Mutations in a minibinder against a Serratia plymuthica virulence factor

The surface covered by the binder was an almost entirely helical part of a virulence factor from Serratia plymuthica, where aromatic and other nonpolar side chains lay among charged and polar ones. The binder was a 64-residue miniprotein that laid two helices against this surface.

Target sequence: MQLDYELKKDKRKILYEKGEELIYLYIKWAKYVSMFQTQNIQLLKGDLTESVALKVRSETSENIDHDRVLALIHAYFPEIKVQFDVADKYRSEAVMAYFAFKAGSKSKSDTLDAIHENADLFDREVKVFNEKLSEILKVNN

Starting binder sequence: DLEELEALIRELRYYIGEARYREENSKDPDDRRIYAKIREALQDFLAEFEAEFREEQREEERRR

Computed backbone of the complex, before any changes:
């Protein structure tokens, strides 16, 4: 009884700490993804040069720890992996649309539509992820 | 400059991997062709930036 209580208390503390870290890192990753897709739209419209886009990406990517996000999910919150993968798929769809345009396989209009649609879906899935992680932390309280 | 080129090269390699995966795993032959074109275009971009990185390295070495 006493040992079981102490183990549960320690597990709850660890989960809160890892959950706060995961939320923090995930939000940073999501902001970088959103900026990236916005820049691709601007590049397509001619409102941004590649050199300026690269500089901003280099400066912003220093704060992104994608491997740590995955490690936290795998080790402590495996039930939220589905939500992460759905968001990451929308990111990938938008990126592939941009490079399909660059390769001559997609029109500018179709590319803009694809990036906008997948960026909107990404932003909605980020909210789903954050809500579900908050619920997980609340239940284990 | 070198740091910016390294970051771009890393991103291009990641996107090449994503395009190759879709090329290999798409059931529709038209989709496989599209992703092969994307992969090839990305590989061409990568080669250009790798060459630019090596030239920039040589420039910095000459200044020392």
């Amino acid at each position: 009884m006493q040992l079981d209580y102490e183990l549960k208390k320690d597990k709850r503390k660890i989960l809160y700490e890892k959950g706060e870290e995961l939320i923090y890192l995930y939000i940073k990753w999501a902001k970088y993804v959103s900026m990236f897709q916005t820049q691709n739209i601007q590049l397509l419209k001619g409102d941004l040069t590649e050199s300026v886009a690269l500089k901003v990406r280099s400066e912003t990517s220093e704060n992104i720890d994608h491997d740590r996000v995955l490690a936290l999910i795998h080790a402590y919150f495996p039930e939220i992996k589905v939500q992460f993968d759905v968001a990451d798929k929308y990111r990938s769809e938008a990126v592939m649309a941009y490079f399909a345009f660059k390769a001559g396989s997609k029109s500018k209009s179709d590319t803009l539509d694809a990036i906008h649609e997948n960026a909107d879906l990404f932003d909605r899935e980020v909210k789903v992820f954050n809500e579900k992680l908050s619920e997980i932390l609340k239940v284990n309280n | 400059d070198l740091e910016e080129l390294e970051a771009l090269i890393r991103e291009l390699r990641y996107y090449i991997g994503e395009a190759r995966y879709r090329e290999e795993n798409s059931k529709d032959p038209d989709d496989r062709r599209i992703y092969a074109k994307i992969r090839e275009a990305l590989q061409d971009f990568l080669a250009e930036f790798e060459a630019e990185f090596r030239e920039e390295q040589r420039e910095e070495e000459r200044r020392r």

All structures and binding effects described here were computed, and only experiments could confirm them. Each mutant was made from the running best and compared with it, beginning with the starting design.

Changing Glu18 to Thr, in the binder's first helix, lowered predicted affinity. The glutamate had formed a salt bridge with target Arg91 and a hydrogen bond with target Ser92, whereas the mutant could not be placed reliably on the target. Threonine is shorter and uncharged, so it probably could not replace a carboxylate that reached both partners. The starting design was kept.

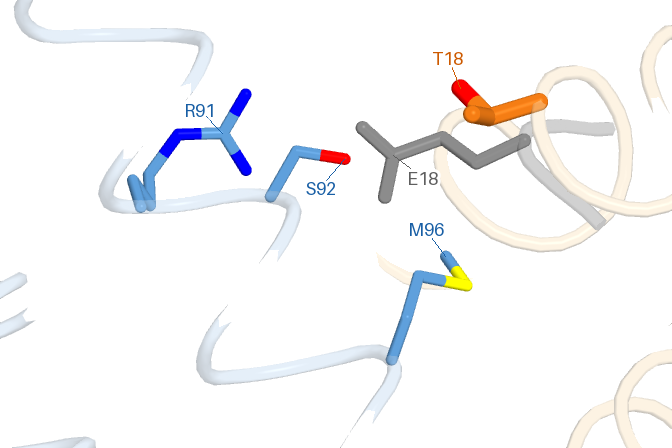
Binder Glu18 to Thr near target Arg91, Ser92 and Met96, with the old side chain in gray, the new one in orange and target residues in blue. Only one of the repeated predictions is pictured each time, with dashes for its possible hydrogen bonds; the text counts only contacts that most of the models share.

A double mutant combined Tyr15 to Phe in the first helix with Ala41 to Gln in the second, and the modelled interaction became much stronger. Phe15 lay against target Phe36, Val95 and Phe99, as the tyrosine had. Gln41 kept the alanine's contact with target Ala103 and added a hydrogen bond to that residue's backbone. Elsewhere, binder Glu11 gained a salt bridge with target Arg57, and binder Tyr14 came against target His66. Removing a hydroxyl from nonpolar surroundings and adding a hydrogen bond could each have helped, but neither mutation was tested alone. This mutant became the running best.

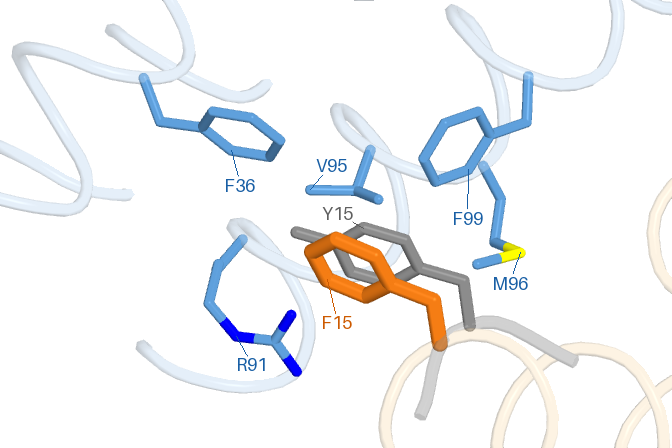
Binder Tyr15 to Phe among target Phe36, Arg91, Val95, Met96 and Phe99.

With Leu42 to Val, in the second helix, predicted affinity was much lower. Leucine had rested against the ring of target Phe99, and the valine mutant yielded no dependable binding arrangement. Valine is also nonpolar, but it is shorter and branches next to the backbone, which suits helices less well. The contact may have depended on leucine's particular reach and shape, and leucine stayed.

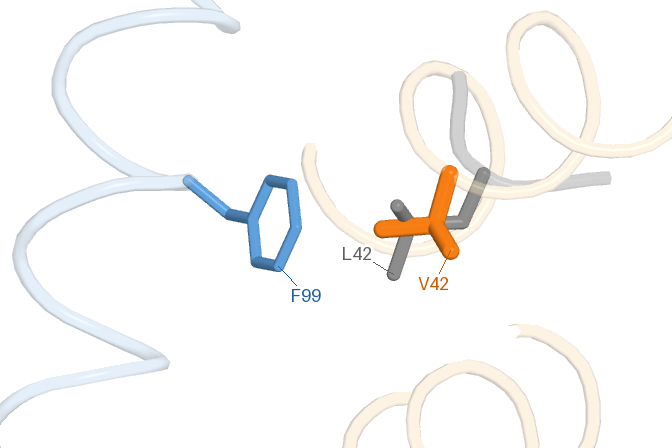
Binder Leu42 to Val beside target Phe99.

Replacing Arg22 with Met, in the first helix, greatly weakened the modelled interaction. Arginine had made a hydrogen bond with target Ser92 and a salt bridge with target Glu93 while lying along target Met96. The mutant's position on the target was uncertain. Methionine could in principle supply the nonpolar contact, but it lacks the charge and donor groups that probably held this position in place.

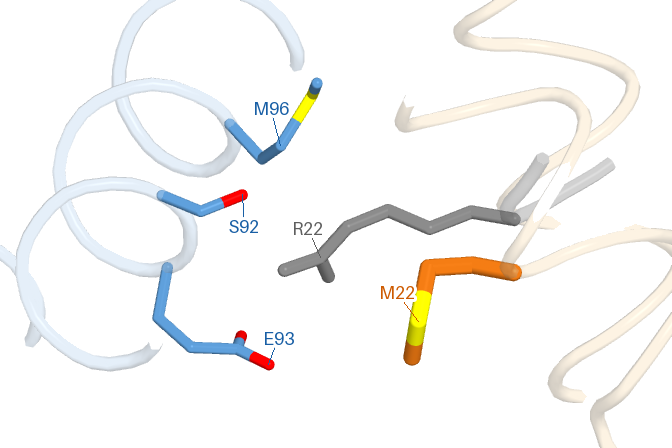
Binder Arg22 to Met near target Ser92, Glu93 and Met96.

At the same position, Arg22 to Tyr gave a much lower predicted affinity. Again no trustworthy model of the complex emerged. Tyrosine can donate a hydrogen bond, but its rigid, neutral ring cannot form a salt bridge with target Glu93 and seemed a poor substitute for a flexible, charged chain. Arg22 was retained.

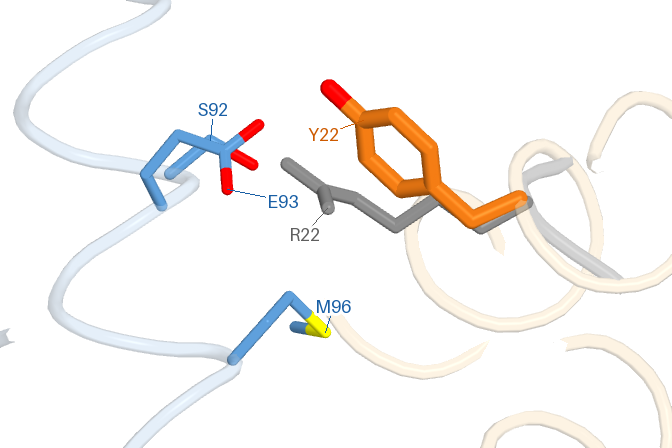
Binder Arg22 to Tyr near target Ser92, Glu93 and Met96, with the mutant laid onto the earlier design's pose.

The modelled interaction weakened when Ile38, in the second helix, was changed to Tyr. Isoleucine had sat against target Phe99 and Ala100, whereas tyrosine touched target Ser92 and Met96 in a complex where the binder was positioned differently. The larger ring may not have fitted the space that isoleucine occupied, and the mutation was dropped.

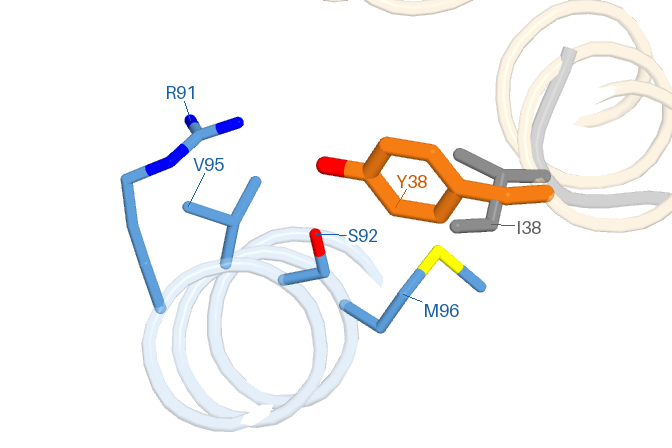
Binder Ile38 to Tyr near target Arg91, Ser92, Val95 and Met96, with the old binder laid onto the new pose.

Ala7 to Tyr, early in the first helix, raised predicted affinity. Alanine had touched target Glu62. The tyrosine instead spread across target Leu54, Arg57, Ser58 and Ser61 and formed a hydrogen bond with target Tyr32. Binder Glu11 gave up its own hydrogen bond to Tyr32, binder Glu4 and Leu8 lost contact with target Ser58, and binder Tyr14 gained a hydrogen bond to target Arg91. A broad ring with a polar tip appeared to suit this mixed surface well enough to outweigh the losses. Tyr7 was carried into the running best.

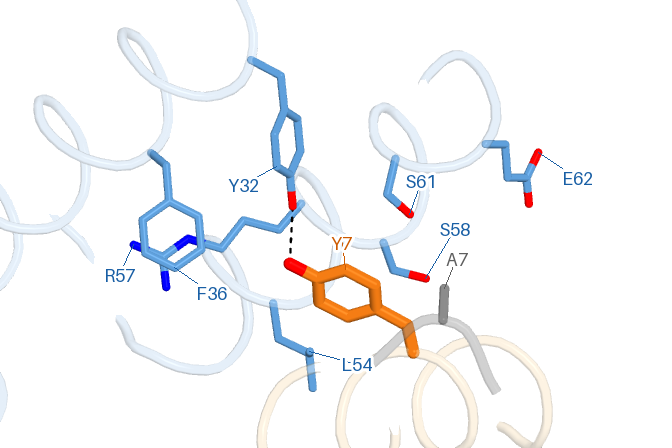
Binder Ala7 to Tyr among target Tyr32, Phe36, Leu54, Arg57, Ser58, Ser61 and Glu62.

For Arg22 to Lys, predicted affinity was lower. Lysine preserved the salt bridge with target Glu93 and the contact with target Met96, but not the hydrogen bond to target Ser92. The decline was milder than those seen with methionine and tyrosine, suggesting that positive charge supplied part of what this site needed. Arginine, which stayed, has a wider guanidinium group that could probably serve both polar partners at once.

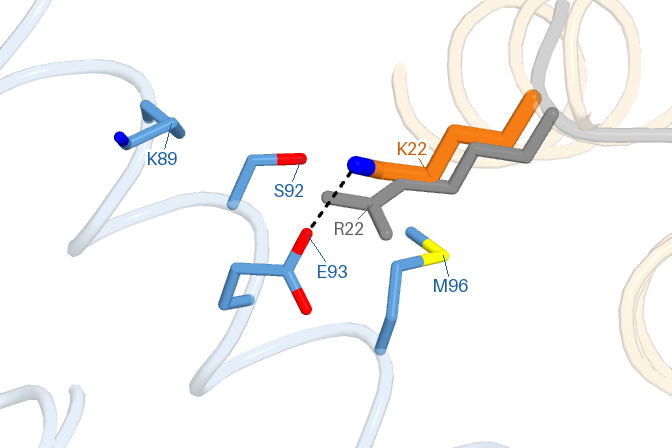
Binder Arg22 to Lys near target Lys89, Ser92, Glu93 and Met96.

Mutating Ala19 to Val, in the first helix, made the modelled interaction weaker. Alanine had only grazed target Met96. Valine made fuller contact with it, and so did binder Glu18, but binder Tyr35 in the second helix lost its contact with the same methionine. The added bulk may therefore have displaced a useful interaction, and valine's weaker preference for helices could also have contributed. Alanine was kept.

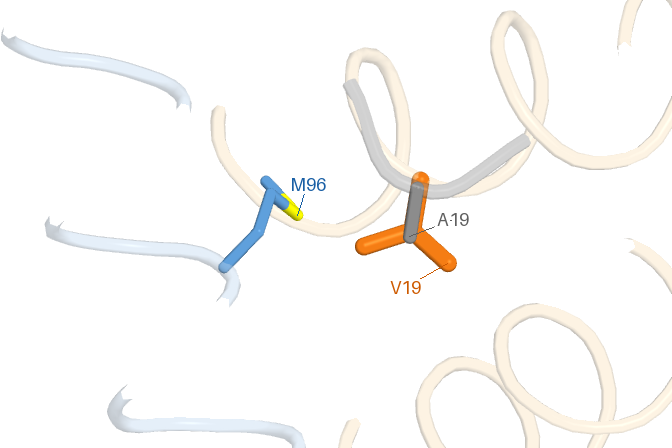
Binder Ala19 to Val beside target Met96.

Glu4 to Lys and Arg22 to Gln, both in the first helix, together left predicted affinity much lower. Glu4 had been only marginally in contact with target Leu54, Lys55 and Ser58, and the mutant could not be positioned with any certainty. Glutamine removed the charge that had paired with target Glu93, while the new lysine may have been repelled by target Lys55. The earlier results at position 22 made the loss of arginine a plausible cause, but the two effects were not separated, and neither mutation was adopted.

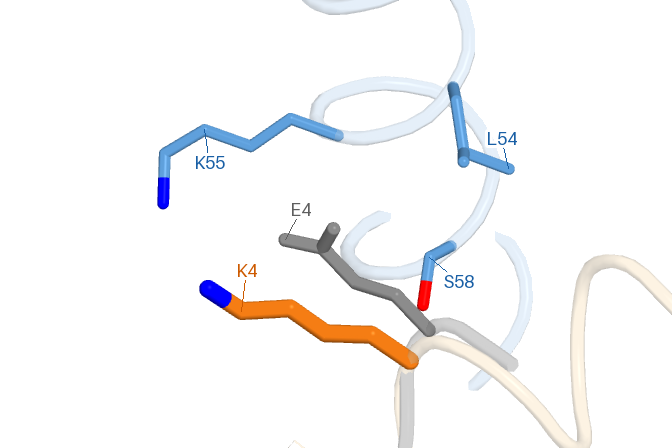
Binder Glu4 to Lys near target Leu54, Lys55 and Ser58, with the mutant laid onto the earlier design's pose.

Ile34 to Leu, in the second helix, left the modelled interaction essentially unchanged. Isoleucine had touched Ser105 in a target loop, and leucine touched target Ala100 instead. These side chains have the same size and similar chemistry, so one small contact was apparently exchanged for another. The running best kept Ile34.

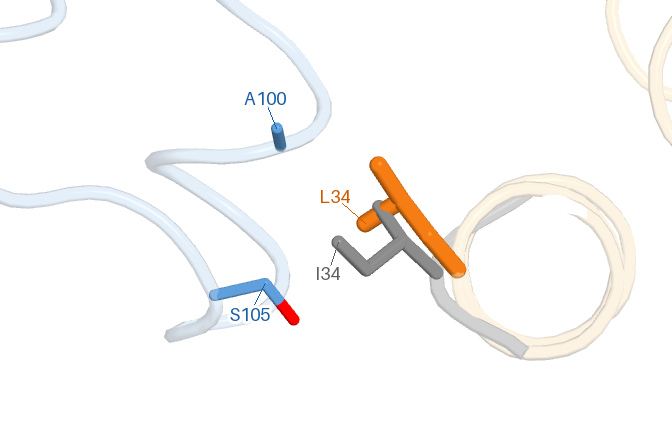
Binder Ile34 to Leu near target Ala100 and Ser105.

Pairing Glu3 to Tyr with Leu8 to Asn, both in the first helix, made the modelled interaction much weaker. Glu3 had been close to the similarly charged target Glu62, and the tyrosine lay against that residue without the repulsion. However, Asn8 hardly reached target Leu54, which leucine had contacted, and binder Tyr7 also lost its contact with Leu54. Disruption of this nonpolar cluster was a likely explanation, although neither mutation was examined alone. Both were discarded.

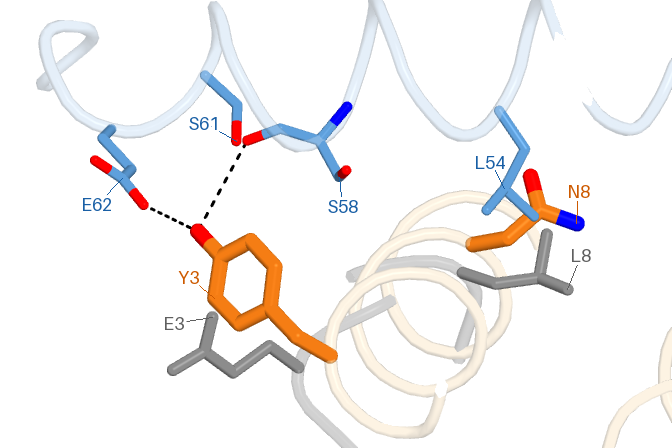
Binder Glu3 to Tyr and Leu8 to Asn near target Leu54, Ser58, Ser61 and Glu62.

Predicted affinity was much lower with Arg22 to Trp. Tryptophan formed a hydrogen bond with target Ser92 and leaned against target Lys89, but the salt bridge with target Glu93 and the contact with target Met96 were gone. A hydrogen bond to Ser92 was thus not enough by itself. Together with the lysine result, this suggested that the site favored arginine's combination of charge, hydrogen bonding and a long aliphatic stem.

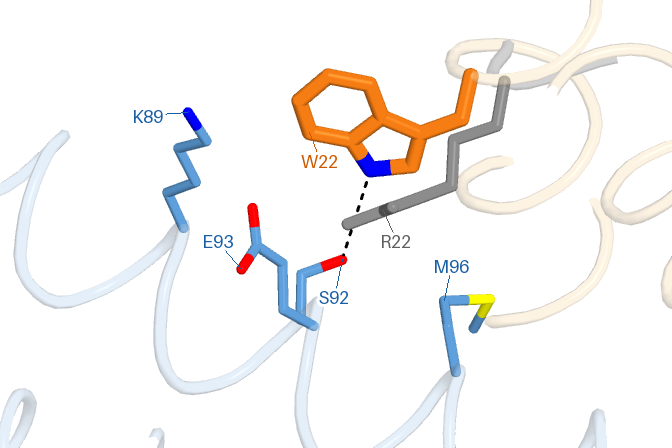
Binder Arg22 to Trp near target Lys89, Ser92, Glu93 and Met96.

Changing Glu4 to Thr made no appreciable difference to predicted affinity. Threonine rested against target Leu54, where glutamate had only brushed Leu54, Lys55 and Ser58. Neither the closer contact nor the loss of negative charge had an evident net effect, which suggested that this position contributed little. Glu4 remained.

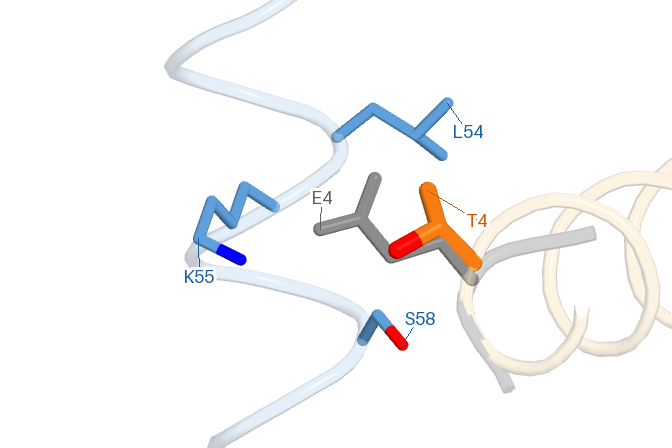
Binder Glu4 to Thr near target Leu54, Lys55 and Ser58.

When Tyr7 was changed to Met, the modelled interaction became much weaker. Tyrosine had formed a hydrogen bond with target Tyr32 and covered target Leu54, Arg57, Ser58 and Ser61, whereas the mutant had no well-defined placement. Methionine has neither the flat ring nor the hydroxyl, so simply being larger than the original alanine was apparently insufficient. Tyr7 stayed in the running best.

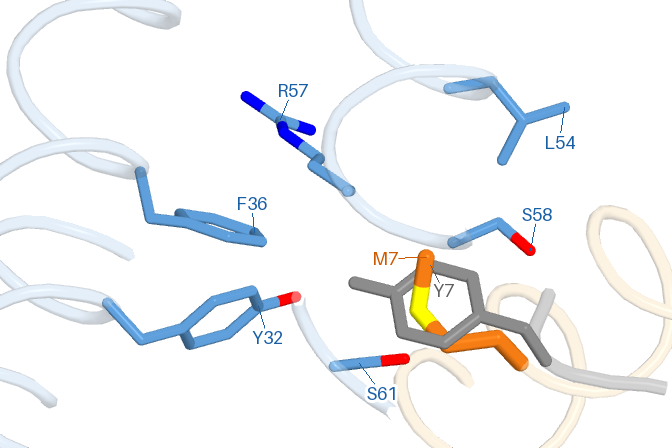
Binder Tyr7 to Met among target Tyr32, Phe36, Leu54, Arg57, Ser58 and Ser61.

Leu42 to Trp sharply lowered predicted affinity. Leucine's contact with target Phe99 gave way to a model in which the binder's position was unreliable. The indole ring may have been too bulky for the space. Because the smaller valine had also been unfavorable, this position seemed to call for a close match in size and shape, and leucine was again retained.

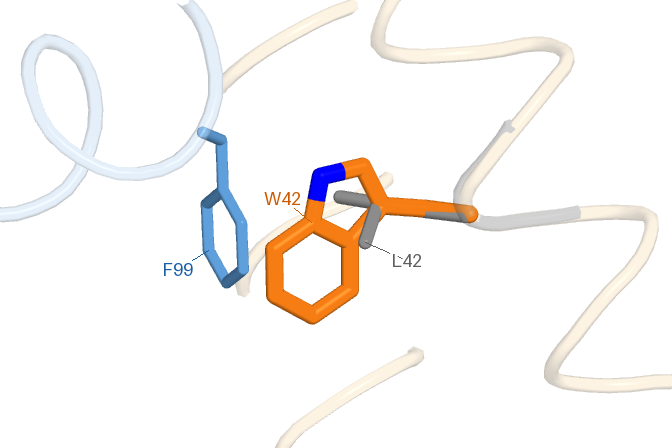
Binder Leu42 to Trp beside target Phe99, with the mutant laid onto the earlier design's pose.

With Glu3 to Lys, the modelled interaction grew stronger. The glutamate had placed a negative charge near target Glu62, whereas lysine lay against that residue and formed a salt bridge with it. The hydrogen bond from binder Gln41 to the backbone of target Ala103 also reappeared. Turning a repulsion into an attraction was the most direct explanation, and this mutant became the running best.

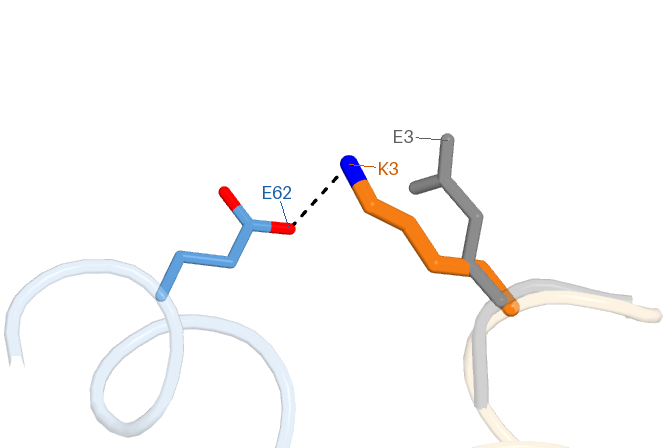
Binder Glu3 to Lys beside target Glu62.

The best design overall therefore carried Glu3 to Lys, Ala7 to Tyr, Tyr15 to Phe and Ala41 to Gln. Its predicted affinity was much higher than that of the starting design, and its interface was modelled with confidence.

Final binder sequence: DLKELEYLIRELRYFIGEARYREENSKDPDDRRIYAKIREQLQDFLAEFEAEFREEQREEERRR

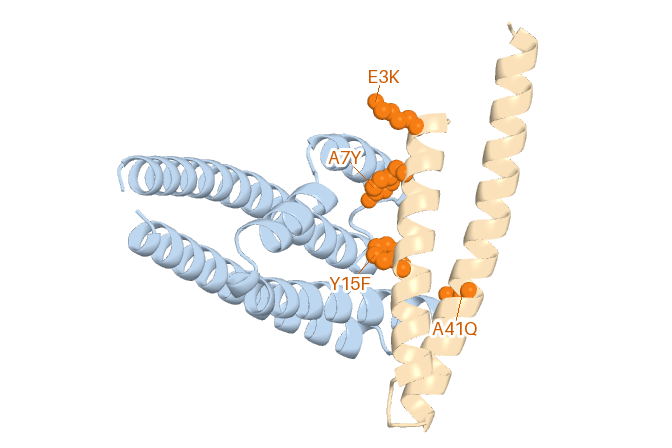
The whole final complex, with the target in pale blue, the binder in pale orange and the side chains that differ from the start as orange spheres.

Overall, the predictions favored a binder that paired with the target's charges and fitted its nonpolar patches closely. On the first helix, they favored lysine at position 3 opposite target Glu62, glutamate at 18 for target Arg91 and Ser92, and arginine at 22 for target Ser92, Glu93 and Met96. Position 7 was best served by tyrosine, with its ring over the surface around target Leu54 and its hydroxyl directed to target Tyr32. Around target Phe99, the preferred arrangement had Phe15 from the first helix and the medium-sized aliphatic residues Ile38 and Leu42 from the second, with Gln41 reaching the backbone of target Ala103. Phe15 and Gln41 were supported only as a pair.

Positions 4 and 34 tolerated threonine and leucine, respectively, without predicted benefit. The predictions argued against replacing Glu18, Arg22 or Tyr7, enlarging Ala19 or Ile38, and making Leu42 either smaller or larger. Less directly, they also argued against a polar residue in place of Leu8 beside target Leu54.